# Nanobody substitutions against a RelE/StbE toxin

The target is a bacterial addiction module toxin of the RelE/StbE family.

Target sequence: MFQIVASTKFLKDLKLLKKRSRADFDLLEAFITKLSISGHEGVDKKHRPHKLKGEYSGYWECHVKPDLLLIWNENSEILLLELVRTGTHSDLF

Starting nanobody, numbered sequentially along the chain: QLQLVESGGGLVQAGGSMRLSCAASRNIRYFFPGWHRQAPGKQRELVAKIGLFETTYADSVKGRFTISRDNTKNTVYLQMNSLKVEDTAVYYCAAYDVPRDRWYWGQGTQVTVSS

Structure prediction before any mutation:
């Protein structure tokens, strides 16, 4: 069970997402709630969870839907899940 | 299996207040709880919902109704202030089980606002 914290950048990303699509916002809320239970280990393979390289080296990324990405960090020593970024591929890269 | 039981409904004069309660039969930590209502001859509509990042209200109730939860009591509340005749409806407690992608519903409680 992870405690969730959100970065300032994530909160800005979230506001933009909600403005573009309420449905995607709702999907993300449910996805992150589920993610908080088991972290990356609980993510279905269809979402392609993986560790990033380059700019976000060491962080996890997955596809909530084909063009909706979530980037997060896990600290399993203190059960903390840090929400880093969300948005389309174009928004984040 | 989850059971939801509403209480607190009844008759109230316009301008008055009422608090609805919804007791859940077990822990709803990973659920999105909410209240919906259905007036005679109308479709059921969302009144309020607690999500992960925000609480959502129908435009018709913003500023008058407040949803809250007490996880230690597995209970969801709806505080209704400045009630109007248009708020007359059957009010249903709902909880979306996020991990299982499944809705649970209470049986409803009648709220009647008289002028």
């Amino acid at each position: 069970m992870f405690q969730i914290v959100a970065s300032t950048k994530f909160l800005k990303d979230l506001k933009l997402l909600k403005k573009r699509s309420r449905a995607d916002f709702d999907l993300l809320e449910a996805f992150i709630t589920k993610l908080s239970i088991s972290g990356h280990e609980g993510v279905d393979k269809k979402h392609r969870p993986h560790k990033l390289k380059g700019e976000y080296s060491g962080y996890w990324e997955c596809h909530v839907k084909p063009d909706l990405l979530l980037i997060w960090n896990e600290n399993s020593e203190i059960l903390l899940l840090e929400l880093v970024r969300t948005g389309t591929h174009s928004d984040l890269f | 299996q989850l059971q939801l039981v509403e209480s607190g409904g009844g008759l109230v004069q316009a301008g008055g207040s009422m608090r609805l309660s919804c007791a859940a039969s077990r822990n709803i930590r990973y659920f999105f709880p909410g209240w919906h209502r259905q007036a005679p001859g109308k479709q059921r509509e969302l009144v309020a919902k607690i999500g992960l990042f925000e609480t959502t209200y129908a435009d018709s109730v913003k500023g008058r109704f407040t949803i809250s939860r007490d996880n230690t009591k597995n209970t969801v509340y709806l505080q209704m202030n400045s009630l109007k005749v248009e708020d007359t409806a059957v009010y249903y407690c709902a909880a979306y089980d996020v991990p299982r992608d499944r809705w649970y519903w209470g049986q409803g409680t009648q709220v009647t606002v008289s002028s």

All structures and outcomes here are computed predictions, and none has been checked in the laboratory.

## P99W

Binder P99, in CDR3, grazes target K34 and I37. What does tryptophan do here?

The mutant is a far poorer predicted binder than the starting design. It has no reliable pose, perhaps because the large indole does not fit at this edge.

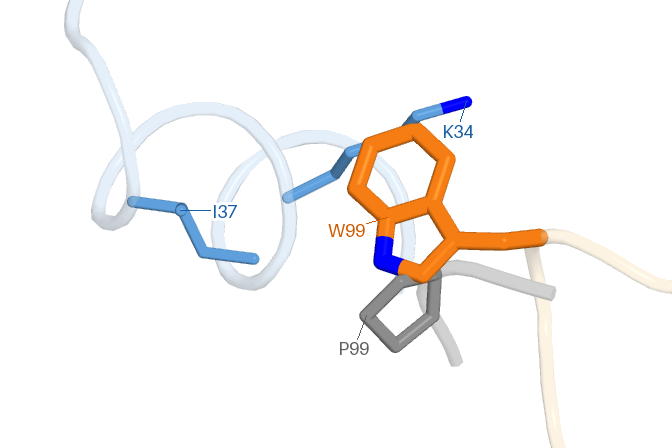
P99W laid onto the earlier pose, with the old side chain gray, the new one orange and target K34 and I37 blue. In every panel, a dashed line is a polar contact in that particular model; the text goes by what most predictions agree on, which may be fewer bonds.

## K49L

Binder K49, in CDR2, sits near target R22, another positive charge. How does neutral leucine compare?

Binding is expected to be weaker than in the starting design. Leucine makes no lasting target contact. The contacts do not explain the loss, though lysine may favor the nearby acidic target surface.

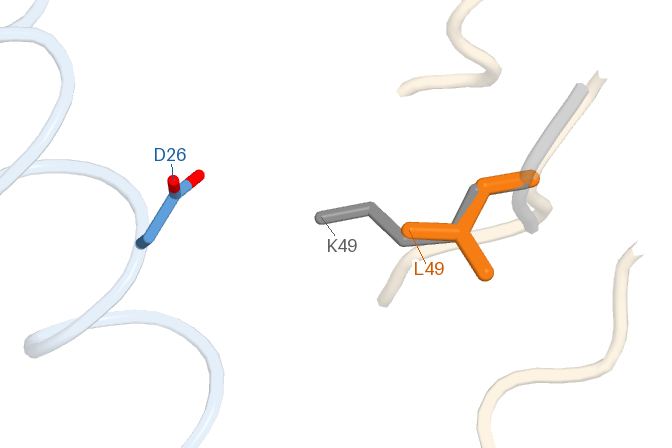
K49L beside target D26.

## L52I

Binder L52, in CDR2, rests against target I4, E29 and I32, and its backbone hydrogen-bonds to E29. What happens with its isomer, isoleucine?

The result is a much poorer predicted binder, with no dependable pose. Branching closer to the backbone may disturb a tight fit.

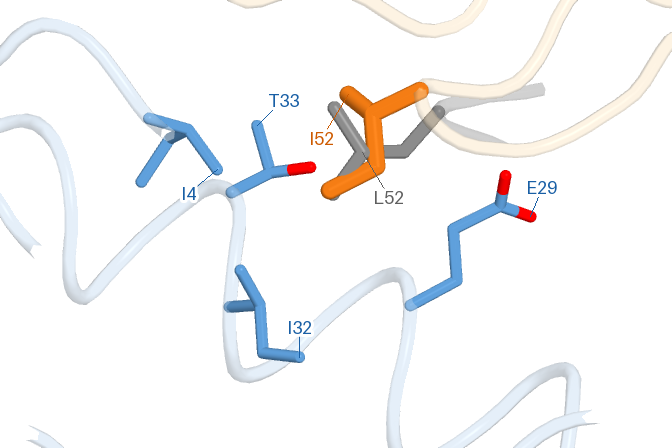
L52I with target I4, E29, I32 and T33.

## Y30L/F53L/T56Q

Binder Y30, in CDR1, touches target M1, T33 and I37. In CDR2, F53 fills a pocket of target F10, L14, F25, E29, I32 and L83, while T56 hydrogen-bonds to target R22. What follows from two leucines and a glutamine?

This mutant is expected to be a far weaker binder and cannot be placed with confidence. An underfilled pocket is plausible, but no substitution can be singled out.

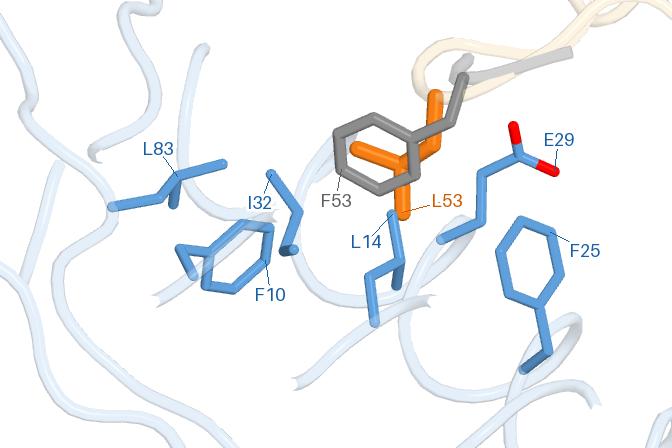
F53L with target F10, L14, F25, E29, I32 and L83.

## L52K

Binder L52 lies against target I4, E29 and I32. How does lysine fare among one acidic and two hydrophobic neighbors?

It gives a far poorer predicted binder, without a convincing pose. Burying a charge beside the isoleucines probably costs more than attraction to E29 repays.

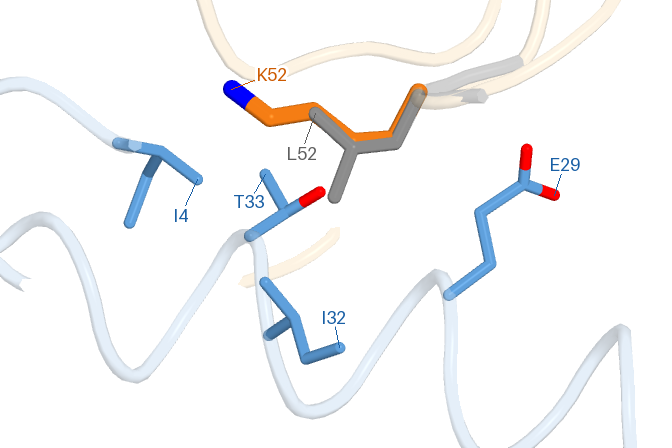
L52K with target I4, E29, I32 and T33.

## F32R/K49S/F53L

Binder F32, in CDR1, leans on target E29 and A30, K49 neighbors target R22, and F53 occupies the pocket. What do arginine, serine and leucine do together?

A weaker binder is expected. Binder R32 forms salt bridges with target D26 and E29 but approaches the positive R22. Binder S49 has no stable partner, and L53 gains target L28 while losing F10, L83 and the backbone bond to E29. The salt bridges may not compensate for poorer pocket filling.

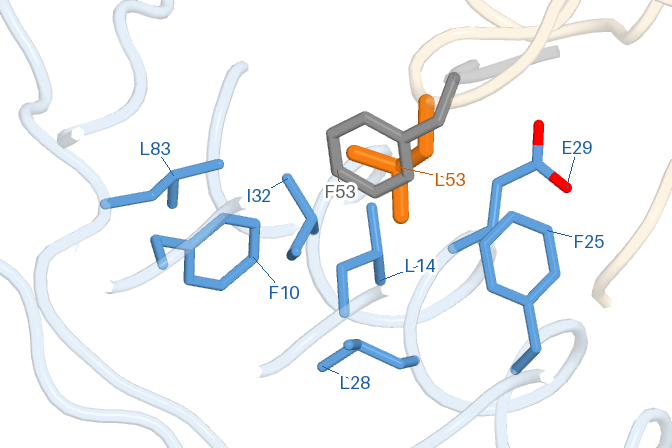
F53L with target F10, L14, F25, L28, E29, I32 and L83.

## Y30A

Binder Y30 covers target M1, T33 and I37. What if it shrinks to alanine?

The mutant is a much poorer predicted binder. Alanine holds no target contact, binder F31 now meets target T33, and binder V98 loses target A30. The substitution seems to uncover this edge and shift the neighboring loops.

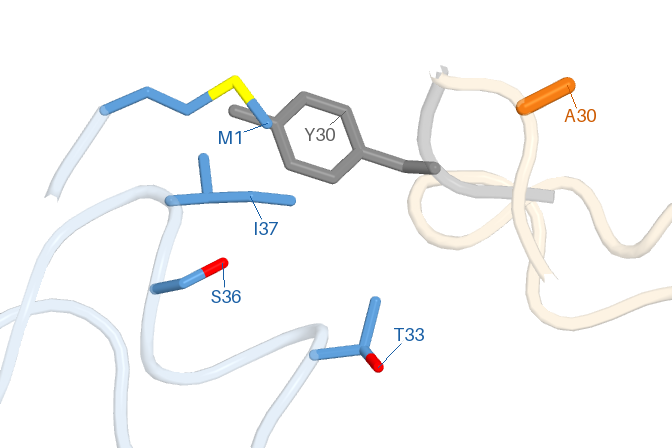
Y30A with target M1, T33, S36 and I37.

## R29G/F53H/T56G

Binder R29, in CDR1, brushes target M1, F53 sits in the pocket, and T56 bonds to target R22. What comes of two glycines and a histidine?

Far weaker binding is expected, in a different pose. Binder G29 makes a backbone hydrogen bond with target A6, H53 bonds to target E82, and G56 lacks a steady partner. Polar histidine probably suits the pocket poorly, and the glycines may also loosen the loops.

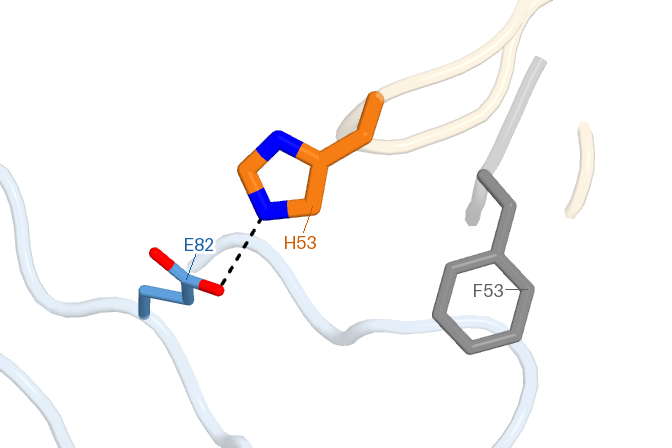
F53H with target E82, the old binder laid onto the new pose.

## F32W

Binder F32 contacts target E29 and A30. How does a larger aromatic side chain fare?

It makes a poorer predicted binder, so the starting design remains the running best. Tryptophan keeps both contacts and hydrogen-bonds to target T33, while binder Y30 loses its contact with T33. In this setting, the new bond may not repay the cost of accommodating the ring.

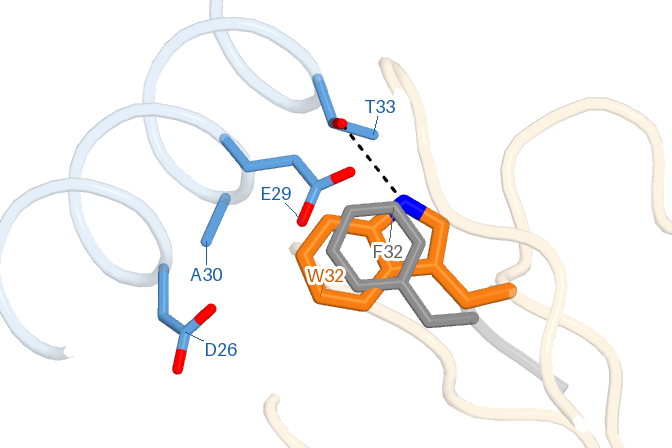
F32W with target D26, E29, A30 and T33.

## G51T

Binder G51, in CDR2, only just reaches target E29. What does threonine change?

The mutant is a better predicted binder and becomes the running best. T51 hydrogen-bonds to target E29, which the binder backbone at 52 and 53 already holds. That bond, and perhaps a stiffer loop, apparently outweigh two costs: binder F32 loses target A30, and binder E54 nears the like charges of target D26 and E29.

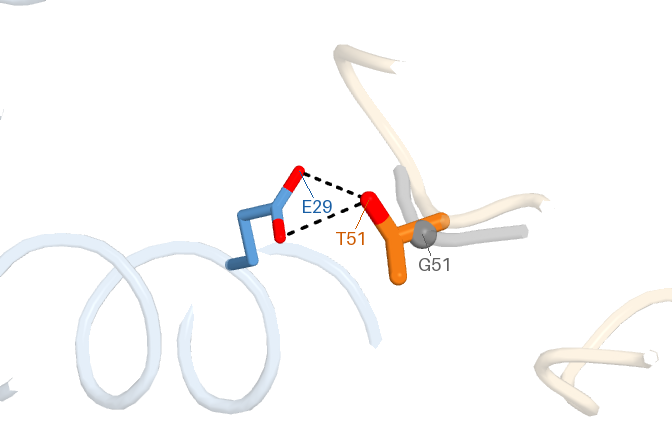
G51T beside target E29.

## R29P/L52D/E54K

With G51T carried forward, binder R29 grazes target F2, L52 meets target I4, E29 and I32, and E54 forms salt bridges with target K18 and R22. What do proline, aspartate and lysine do here?

They give a far poorer predicted binder, with no reliable pose. Aspartate beside an acid and lysine beside two bases probably both bring repulsion, though their effects cannot be separated from the proline's.

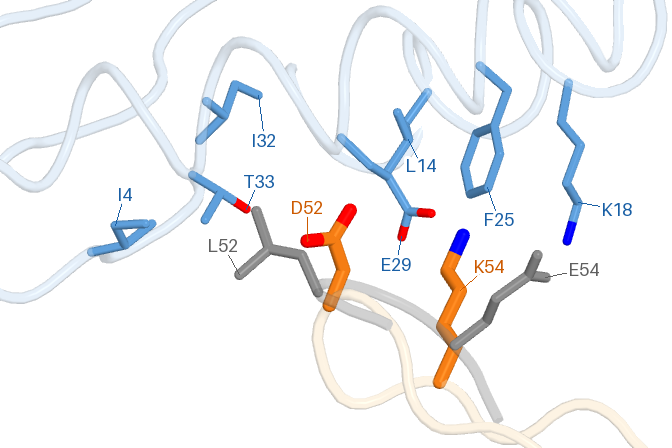
L52D/E54K laid onto the earlier pose, with target residues including I4, K18, F25, E29 and I32.

## R29Q/F53L/E54W

Binder R29 skims target F2, F53 fills the pocket, and E54 pairs with target K18 and R22 while touching F25. How do glutamine, leucine and tryptophan compare?

A much weaker binder is expected, and no trustworthy pose emerges. Tryptophan cannot form salt bridges and leucine offers the pocket less surface, so both may contribute.

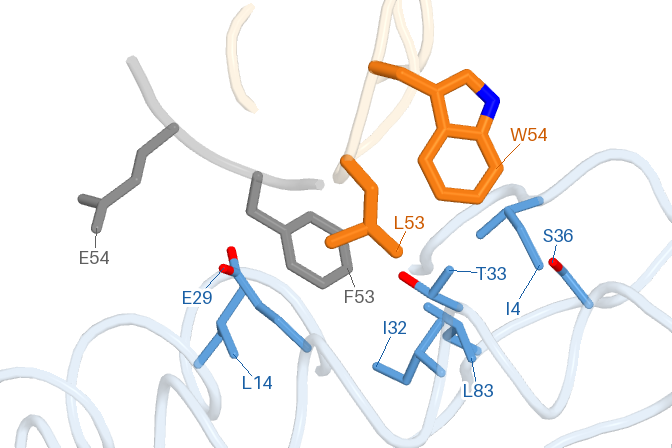
F53L/E54W with target residues including I4, L14, E29, I32 and L83.

## R29I

Binder R29 makes only glancing contact with target F2. What if it alone changes, to isoleucine?

Predicted binding is about the same, and the running best keeps arginine. Isoleucine finds no lasting contact, suggesting that this side chain contributes little.

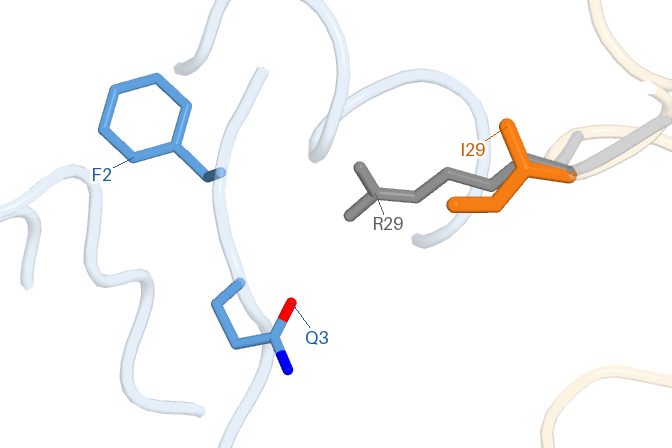
R29I near target F2 and Q3.

## F32W with T51 present

In the running best, binder F32 touches only target E29. What does tryptophan do in this setting?

The mutant is expected to be a stronger binder, and G51T/F32W becomes the running best. W32 lies across target E29, A30 and T33 and hydrogen-bonds to T33, which binder Y30 again gives up.

The substitution was unfavorable with glycine at 51. Threonine may position the binder so that the larger ring recovers a contact with target A30 that phenylalanine no longer makes.

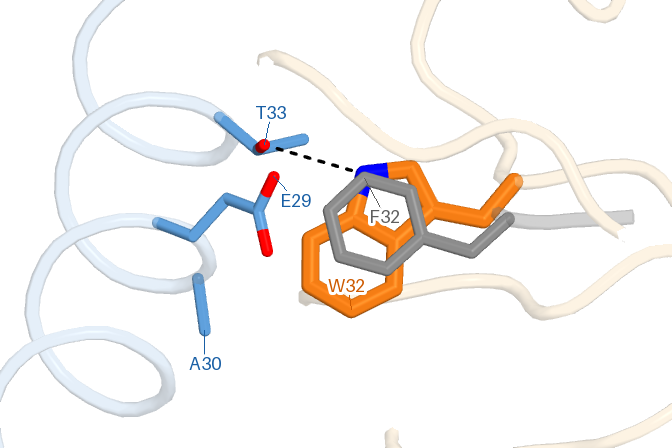
F32W with target E29, A30 and T33.

## Y30R/V98L/P99L

Binder Y30 now touches target M1 and I37. In CDR3, V98 meets target A30, T33 and K34, and P99 meets K34 and I37. What follows from an arginine and two leucines?

This is a poorer predicted binder. R30 and L98 keep the same partners, while L99 loses target K34. Extra bulk or a less rigid loop could be responsible, but the contacts do not settle it.

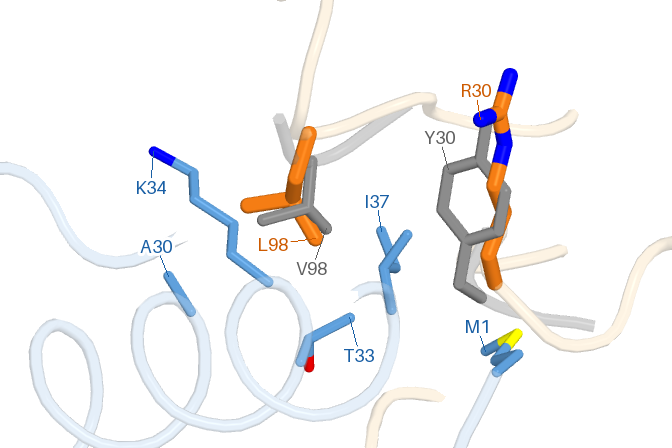
Y30R/V98L with target M1, A30, T33, K34 and I37.

## Y30S

Binder Y30 rests on target M1 and I37. How does a small, polar serine compare?

It is an equally good predicted binder, or nearly so, and the running best stays unchanged. Serine keeps only I37. The contrast with Y30A may arise because binder W32 now covers target T33, although serine and alanine are never compared in the same background.

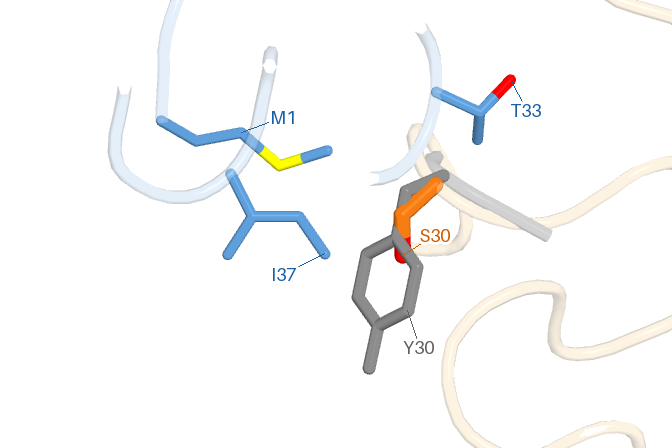
Y30S with target M1, T33 and I37.

## Y30S/P99Q/R100N

Binder Y30 contacts target M1 and I37, P99 contacts target K34 and I37, and R100 has no steady partner. What do serine, glutamine and asparagine do together?

A stronger binder is expected, and all three substitutions join the running best. S30 and Q99 each touch target I37, while N100 remains unpaired.

New contacts do not explain the gain. Y30S alone changes little, so the CDR3 substitutions probably matter, possibly by relaxing the loop or reducing positive charge near target K34.

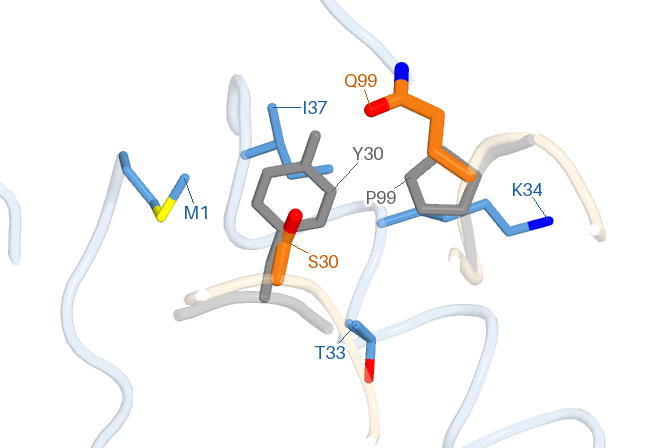
Y30S/P99Q with target M1, T33, K34 and I37.

## V98L

Binder V98 sits against target A30, T33 and K34 on a helix. What does leucine, one carbon larger, change?

The mutant is a poorer predicted binder. Leucine keeps target A30 and K34 but loses T33. Compact valine probably fits the helix surface more closely.

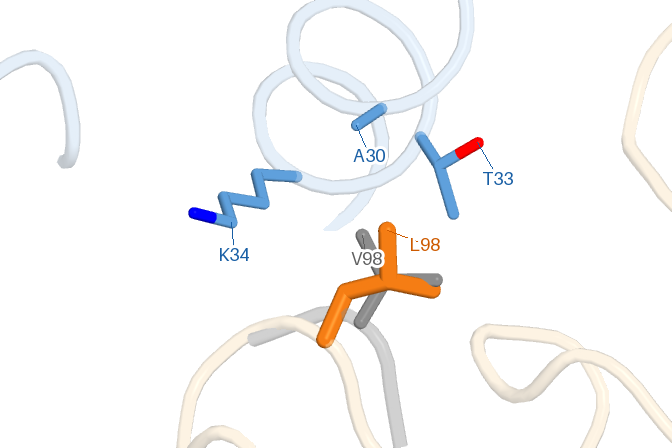
V98L with target A30, T33 and K34.

## S30I/W32Y/V98M

Binder S30 touches target I37, W32 spans target E29, A30 and T33, and V98 meets target A30, T33 and K34. How do isoleucine, tyrosine and methionine fare?

This mutant is expected to be a far weaker binder. Binder I30 trades target I37 for M1, and M98 loses target K34. Binder Y32 hydrogen-bonds to target T33 and the E29 backbone but rests only on T33. Binder R29 and L52 also lose target M1 and I4, respectively. Lost packing across the three loops probably outweighs the added hydrogen bond.

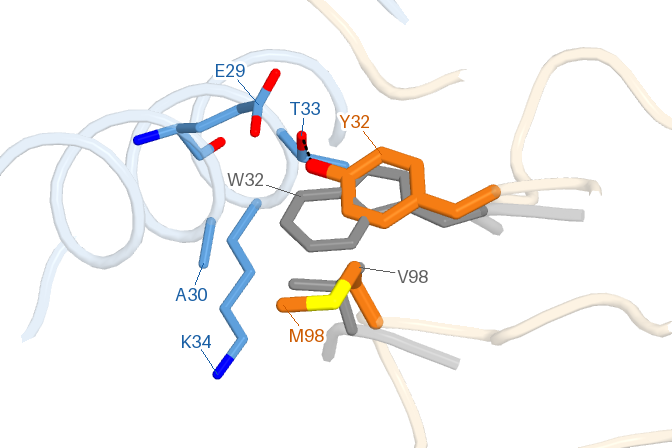
W32Y/V98M with target E29, A30, T33 and K34.

## Y30S/F32W/G51T/P99Q/R100N

The overall best carries these five substitutions. It is a far better predicted binder than the starting nanobody, with a confidently modelled interface.

Final sequence: QLQLVESGGGLVQAGGSMRLSCAASRNIRSFWPGWHRQAPGKQRELVAKITLFETTYADSVKGRFTISRDNTKNTVYLQMNSLKVEDTAVYYCAAYDVQNDRWYWGQGTQVTVSS

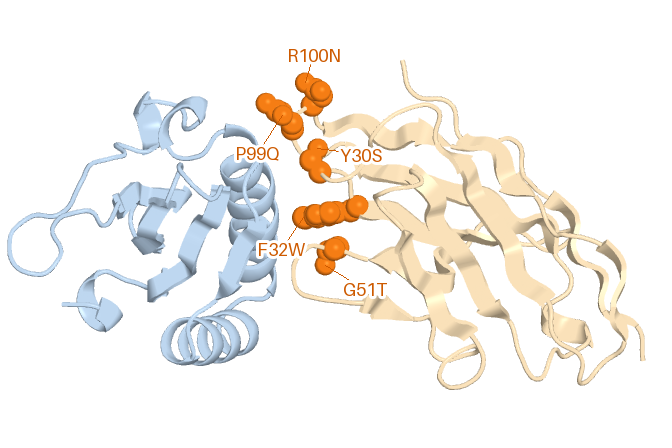
The whole final complex, with the target pale blue, the binder pale orange and the side chains that differ from the start as orange spheres.

## What this target wants from a binder

The predictions favor an interface built around CDR2. Binder F53 supplies an aromatic ring for the pocket lined by target F10, L14, F25, I32 and L83, with L52 alongside on target I4 and I32. Binder T51 and the backbone at 52 and 53 hydrogen-bond to target E29, and an acid at binder position 54 pairs with target K18 and R22.

Along the helix from target E29 to I37, they favor binder W32, provided T51 is present, and a compact valine at 98. Polar S30, Q99 and N100 are favored as a group at the binder's edge, while position 29 appears more tolerant.

The predictions argue against isoleucine or a charge at binder position 52, longer side chains at 98, tryptophan at 99 and, in the starting background, alanine at 30. Every mutant that replaces binder F53 or E54 also fares worse, though always with other substitutions present. They favor keeping binder K49 too, despite its like-charged neighbor on the target.